User: The target is a DUF3293 domain-containing protein from Acidithiobacillus, possibly just one domain of it. Where does this 67-residue minibinder sit?

Target: MDSVYRNSHYLIPGQLNLHIGGPAYGVRAAIITAWNPQSEPLSPWQNRIRQRRLVRLLDANGYRFLRSCCGVDAWWEESLMVFTMNESAAVKLARQFGQKAFVYLDGRRVWLVYV

Starting binder: KKYLLIISYEGNLEHTPVDSLEEAKKVIKETYEEYKKTKDGKGVSFEEFKKEASIFLLDKNGNLYLQ

This is the structural model for those sequences.
Amino acid sequence: MDSVYRNSHYLIPGQLNLHIGGPAYGVRAAIITAWNPQSEPLSPWQNRIRQRRLVRLLDANGYRFLRSCCGVDAWWEESLMVFTMNESAAVKLARQFGQKAFVYLDGRRVWLVYV
Amino acid sequence: KKYLLIISYEGNLEHTPVDSLEEAKKVIKETYEEYKKTKDGKGVSFEEFKKEASIFLLDKNGNLYLQ
């Protein structure tokens, strides 16, 4: 599982491809998904409902975000790059949506954070 | 194949190996036509689909291409 995360592409609108351990290019953000909690595949309908709930929560708290895709080989998920979200807030949100990990950009480097 | 095309829209994500930008454009259109047949895709224009979808064309070196 760790190698999957480390080999994954994190694709961001504007033609940016990020990698764990790579440069963050000045971006401060968290990349979080509501898809497939505990890395267990859900139906497209279930993932849509969960992601809409995540979007509503982000909107309600005034966060700005972009839709992104992350994955490698046959495993791909929709995700959200949430600007200016601090790490502790991202941990709480990832736990709320049952995620094993999320990605954190501190402006310099792309980090994998286990929850 | 030279590229991987990733299309994500409304909880559906497809990844399709393709050899060219022209093939990618064909797959994008085909993906829209299948979506349009669903209850949720009824009334959605191709321009709206392209605007709202997350679409990436990725090569083997990790480079991205648009249009």

Advisor: The site spans target strands bearing L11, N17, C69 and W76, loop residues P13 and W35, and a helix bearing R48 and R52. All structures and outcomes here come from calculation, with no affinity measured.

User: The first round makes binder substitutions I6E and G11D. What happens?

Advisor: Predicted binding is greatly reduced, and no reliable complex emerges. In the starting design, strand residue I6 rests on target C69 and W76, while loop residue G11 skims target W35 and E78. Burying a charge at position 6, or adding one near E78, could be costly.

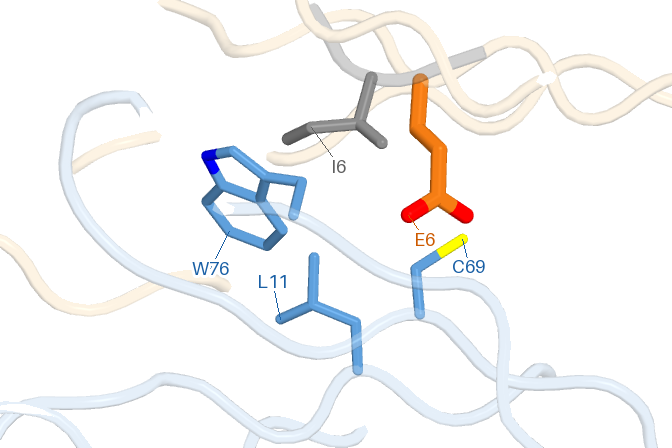
I6E overlaid on the earlier pose near target C69 and W76, with old side chains gray, new ones orange and target residues blue. The close-ups each come from a single predicted structure, whose polar contacts are dashed; the discussion ignores those that don't recur across predictions.

User: What about F56Q, Y65H and L66I?

Advisor: They are strongly disfavored by the calculation, leaving the pose uncertain. The binder's F56 covers target L11, I12, P13 and C69, a nonpolar patch that glutamine probably suits poorly. Loop residues Y65 and L66 only graze target Q15.

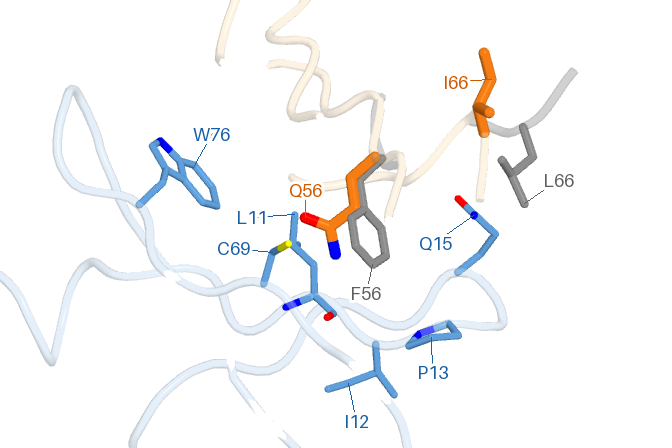
F56Q and L66I overlaid on the earlier pose near target L11, P13 and Q15.

User: And G11D with Y65R?

Advisor: This variant is predicted to bind far worse, without a dependable pose. Aspartate 11 now features in two losses, suggesting that the binder loop beside target P44 and R48 tolerates it poorly, though it is never tested alone.

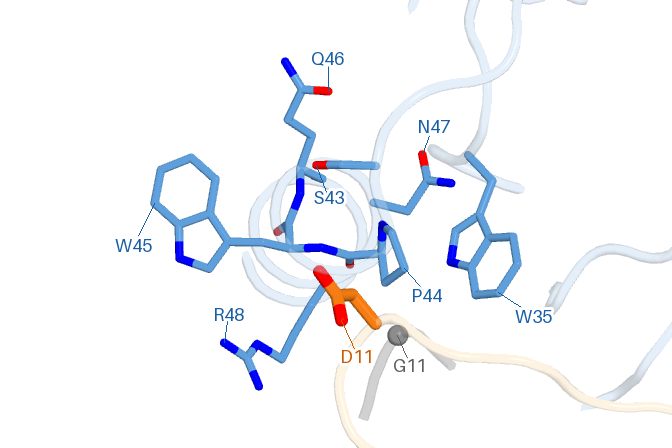
G11D overlaid on the earlier pose near target W35, P44 and R48.

User: How do L58N and G62N fare?

Advisor: They are far inferior by the score, with no trustworthy placement. Binder L58 lies against target H9 and W76, and G62 forms a backbone hydrogen bond to target N17. Asparagine may sacrifice nonpolar packing at the first and backbone freedom at the second.

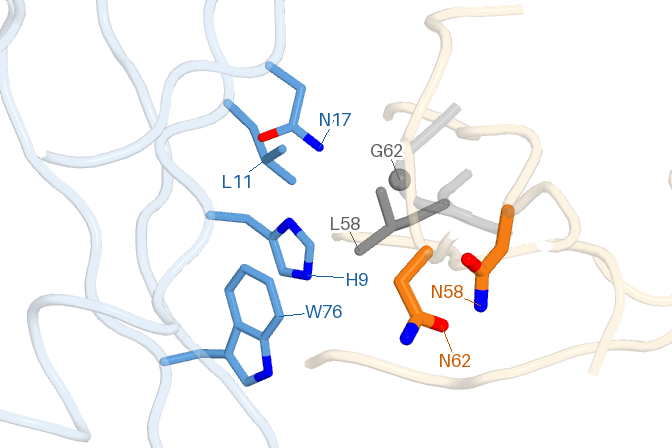
L58N and G62N overlaid on the earlier pose near target H9, N17 and W76.

User: What do L13I and E14K do in the second strand?

Advisor: Predicted binding is improved, and this becomes the current lead. Binder I13 meets target W35, W76 and E77 just as leucine does, position 14 makes no lasting contact either way, and binder N12 gains target P44. Isoleucine's preference for strands may help, but the two substitutions cannot be separated.

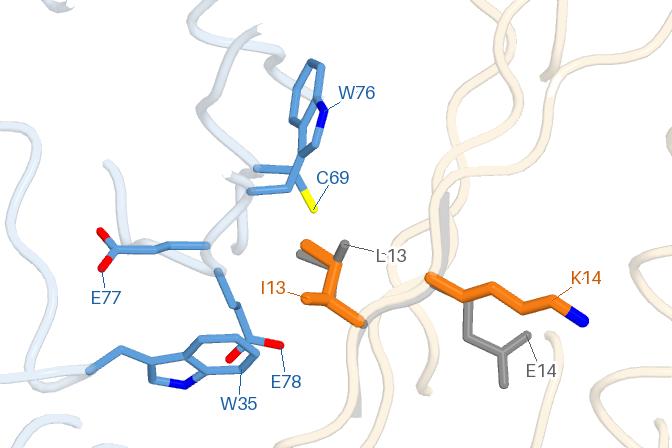
L13I and E14K with target W35, W76 and E77.

User: Next are I13L, H15P and F56Y.

Advisor: The set is disfavored by the calculation. Proline, unable to donate a hydrogen bond, loses binder H15's bond to the backbone of target A74. Y56 loses target P13, and binder E10 and N12 lose packing on the target helix. The restored leucine keeps isoleucine's partners.

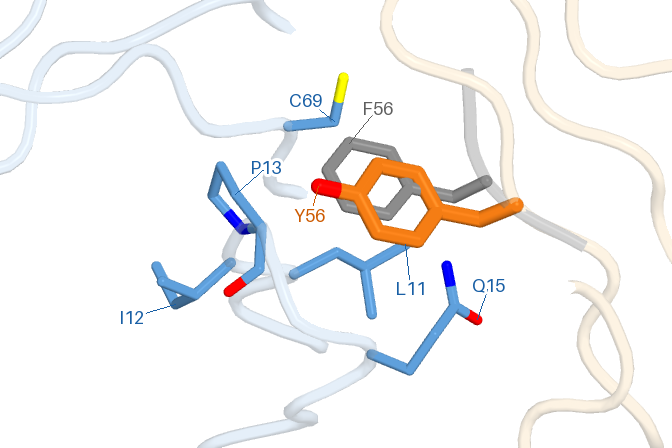
F56Y with target L11, I12, P13 and C69.

User: What comes of E10K, I13R and L58Q?

Advisor: Predicted binding is sharply reduced, and the pose is unresolved. In the current lead, loop residue E10 forms a salt bridge with target R52, which lysine would likely repel. The other substitutions put polar groups where binder I13 meets the target's tryptophans and L58 meets its H9.

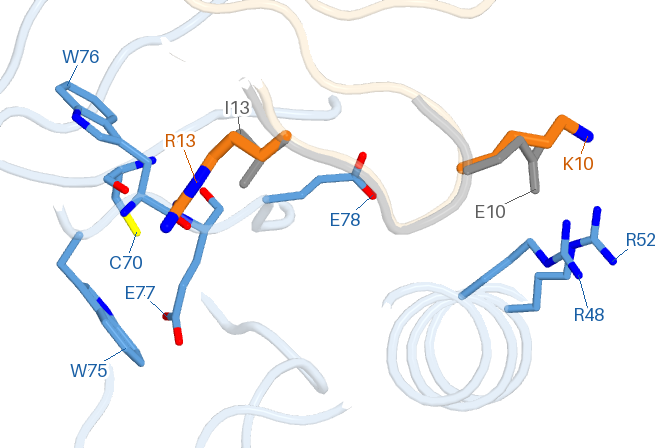
I13R and E10K overlaid on the earlier pose near target R48, R52 and W76.

User: How about F56I, L58Y and Y65S?

Advisor: Together they are far inferior by the score. Binder I56 misses target I12, Y58 reaches target L11 as well as H9, and binder L64 loses that same L11. S65 gives up a faint touch on target Q15. Staying hydrophobic seems insufficient when the shapes change.

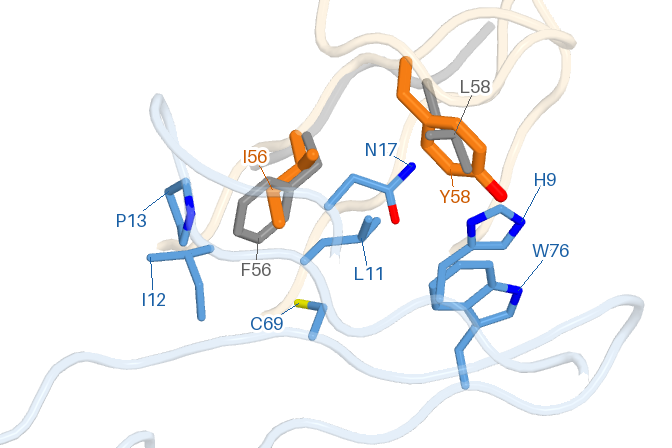
F56I and L58Y with target H9, L11, I12 and P13.

User: And G11M with G62T?

Advisor: The pair is predicted to bind much worse. Binder M11 reaches target R48, Q51, R52 and E78, while T62 keeps the backbone bond and adds target H9 and H19. However, binder E10 loses its salt bridge and S8 its hydrogen bond to target E78. The new packing may displace more valuable polar pairings.

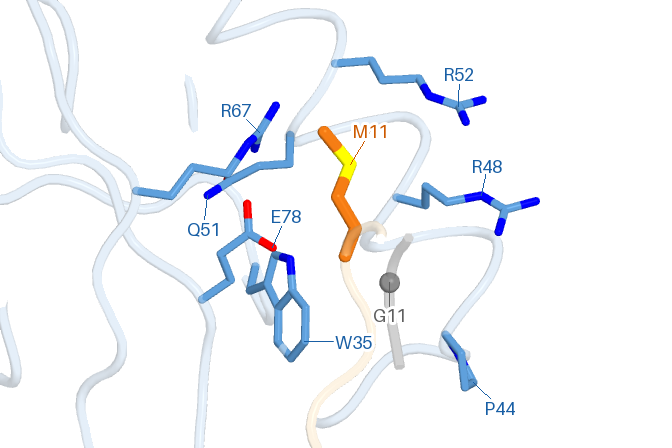
G11M with target R48, Q51, R52 and E78.

User: What is the result for S54Y and Q67Y?

Advisor: They are inferior by the score. On the third strand, Y54 turns serine's light touch into packing against target R67, S68, C69 and E78, while binder position 67 loses its slight contact with target Q15. These contacts do not explain the decline.

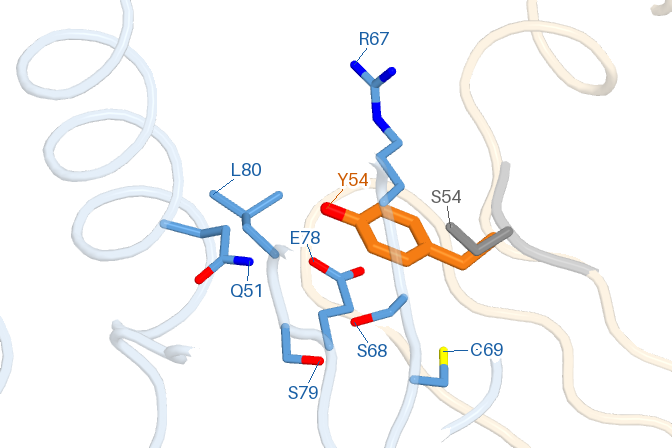
S54Y with target R67, S68, C69 and E78.

User: The next round combines G11R and L64I.

Advisor: It is heavily disfavored by the calculation and yields no credible pose. Arginine replaces the binder's glycine close to target R48, risking crowding and repulsion. Isoleucine branches nearer the backbone, which may disturb binder L64's fit against target L11, Q15 and L16.

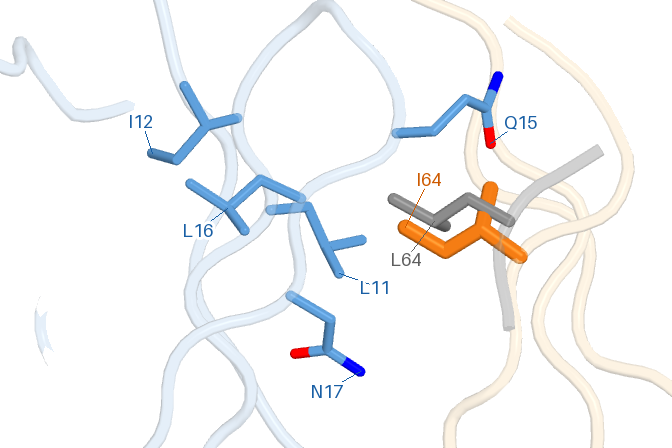
L64I with target L11, Q15 and L16.

User: What about G11V, E52W and F56W?

Advisor: Predicted binding is greatly reduced, with placement uncertain. All three add bulk: in the binder loop near target P44, on a helix that brushes target R67, and over the patch around target P13. Crowding is plausible, but its source is unclear.

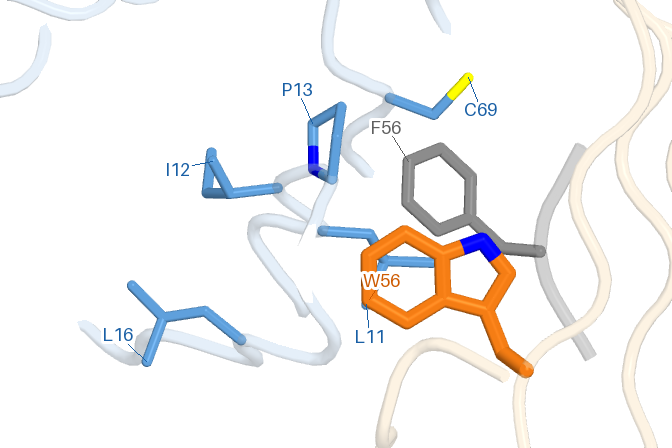
F56W overlaid on the earlier pose near target L11, P13 and C69.

User: And L4Y, E52R and L58K?

Advisor: This design is predicted to bind far worse and lacks a reliable pose. Tyrosine may be too large where binder L4 rests on target W76. The other substitutions put positive charge near target R67 and in place of leucine's packing on target H9.

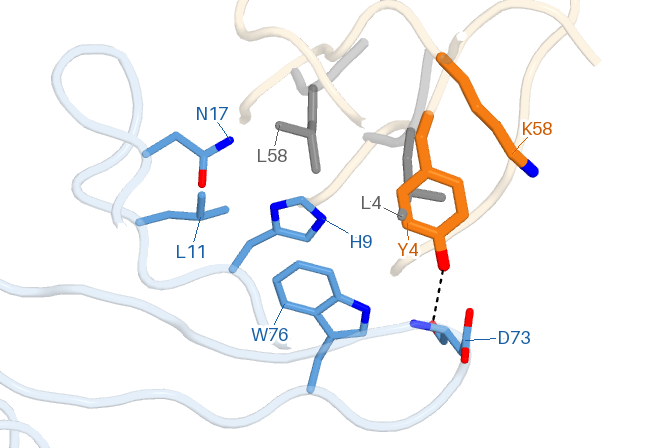
L4Y and L58K with target H9, L11 and W76.

User: How do L21K, K51N and L66E turn out?

Advisor: They are favored by the calculation and join L13I and E14K in the current lead. Binder helix positions 21 and 51 make no persistent target contact before or after. E66 now grazes target Q15, and binder L64 adds target N17. Replacing leucines outside the interface with charged residues may suit the binder's surface, though no single substitution earns the credit.

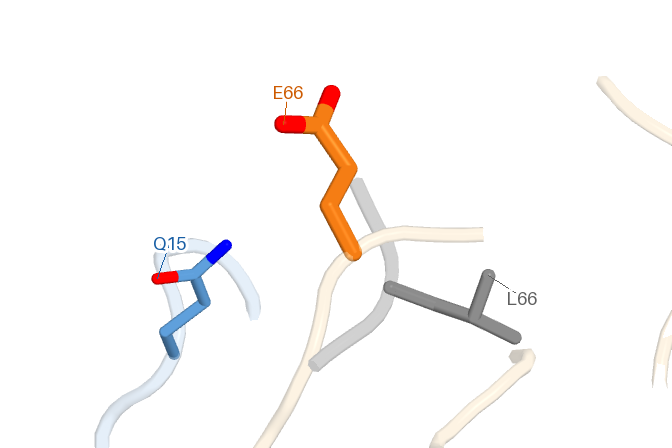
L66E with target Q15.

User: What happens with F56L and E66D?

Advisor: Predicted binding is much reduced. Binder L56 keeps target L11 and C69 but loses I12 and P13, and binder L64 loses target L16 and N17. D66 brushes target G14 instead of Q15. Leucine appears to cover less of the patch than phenylalanine's ring.

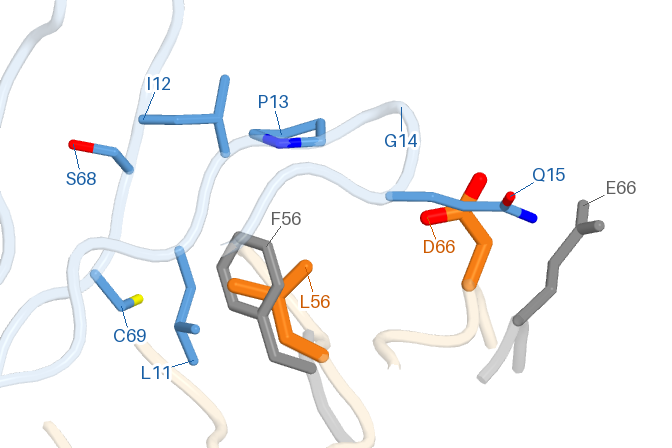
F56L and E66D with target I12, P13, G14 and Q15.

User: What about I13V, H15W and F56W?

Advisor: They are far inferior by the score. Binder W56 keeps phenylalanine's partners and even hydrogen-bonds to the backbone of target I12. But V13 loses target W76 and E77, W15 loses the bond to target A74, and E10 loses target R48 and R52. Those losses may outweigh the larger ring's gains.

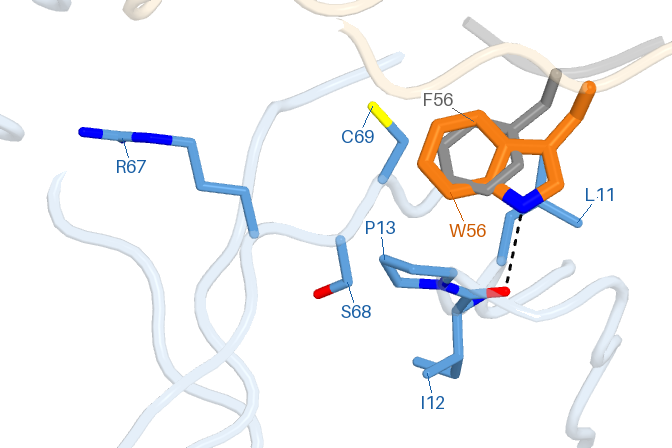
F56W with target L11, I12, P13 and C69.

User: And S8V, E10K and E66R?

Advisor: The combination is strongly disfavored by the calculation. Binder V8 packs on target C69 and E78 but cannot make serine's hydrogen bond. K10 loses the salt bridges to target R48 and R52, and binder D40 also loses its bridge to R48. R66 still only grazes target Q15, so the broken polar pairings seem the likelier cause.

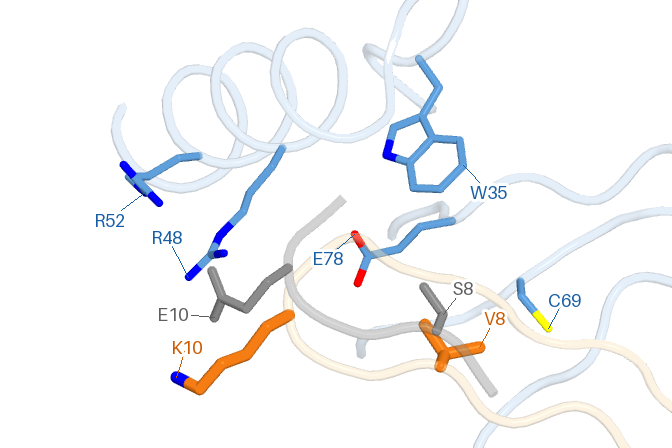
S8V and E10K with target R48, R52, C69 and E78.

User: Which design is best overall?

Advisor: The one carrying L13I, E14K, L21K, K51N and L66E. It is predicted to bind far better than the start, with a confidently modelled interface.

Final binder: KKYLLIISYEGNIKHTPVDSKEEAKKVIKETYEEYKKTKDGKGVSFEEFKNEASIFLLDKNGNLYEQ

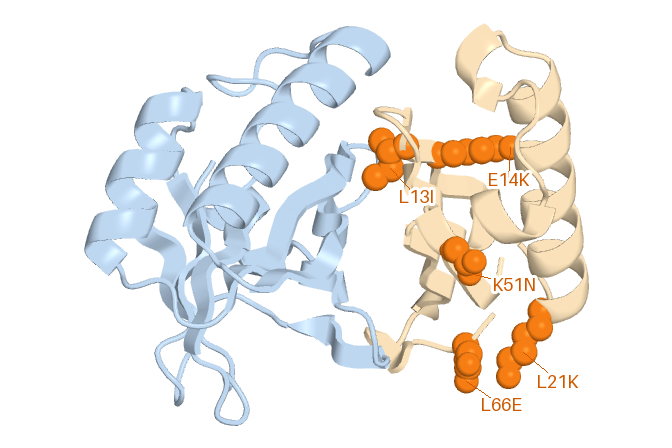
The final complex, with the target pale blue, the binder pale orange and side chains that differ from the start as orange spheres.

User: What does this target want from a binder?

Advisor: The predictions favor a closely fitted nonpolar face: binder L4, I6 and I13 around target W76, phenylalanine 56 over target L11, I12, P13 and C69, and leucines 58 and 64 against target H9 and L16, respectively.

Around it, they favor acidic binder E10 and D40 facing the target's arginines, with hydrogen bonds from binder S8 to target E78, H15 to target A74, and G62 to target N17. Charged residues appear acceptable outside the interface.

Every variant replacing binder G11, F56 or L58 is predicted to bind worse, although each carries other substitutions too. With that caveat, the predictions argue against a side chain at position 11, positive charge at position 10, polar groups in the nonpolar face, and extra bulk that gains packing at the expense of existing polar pairings.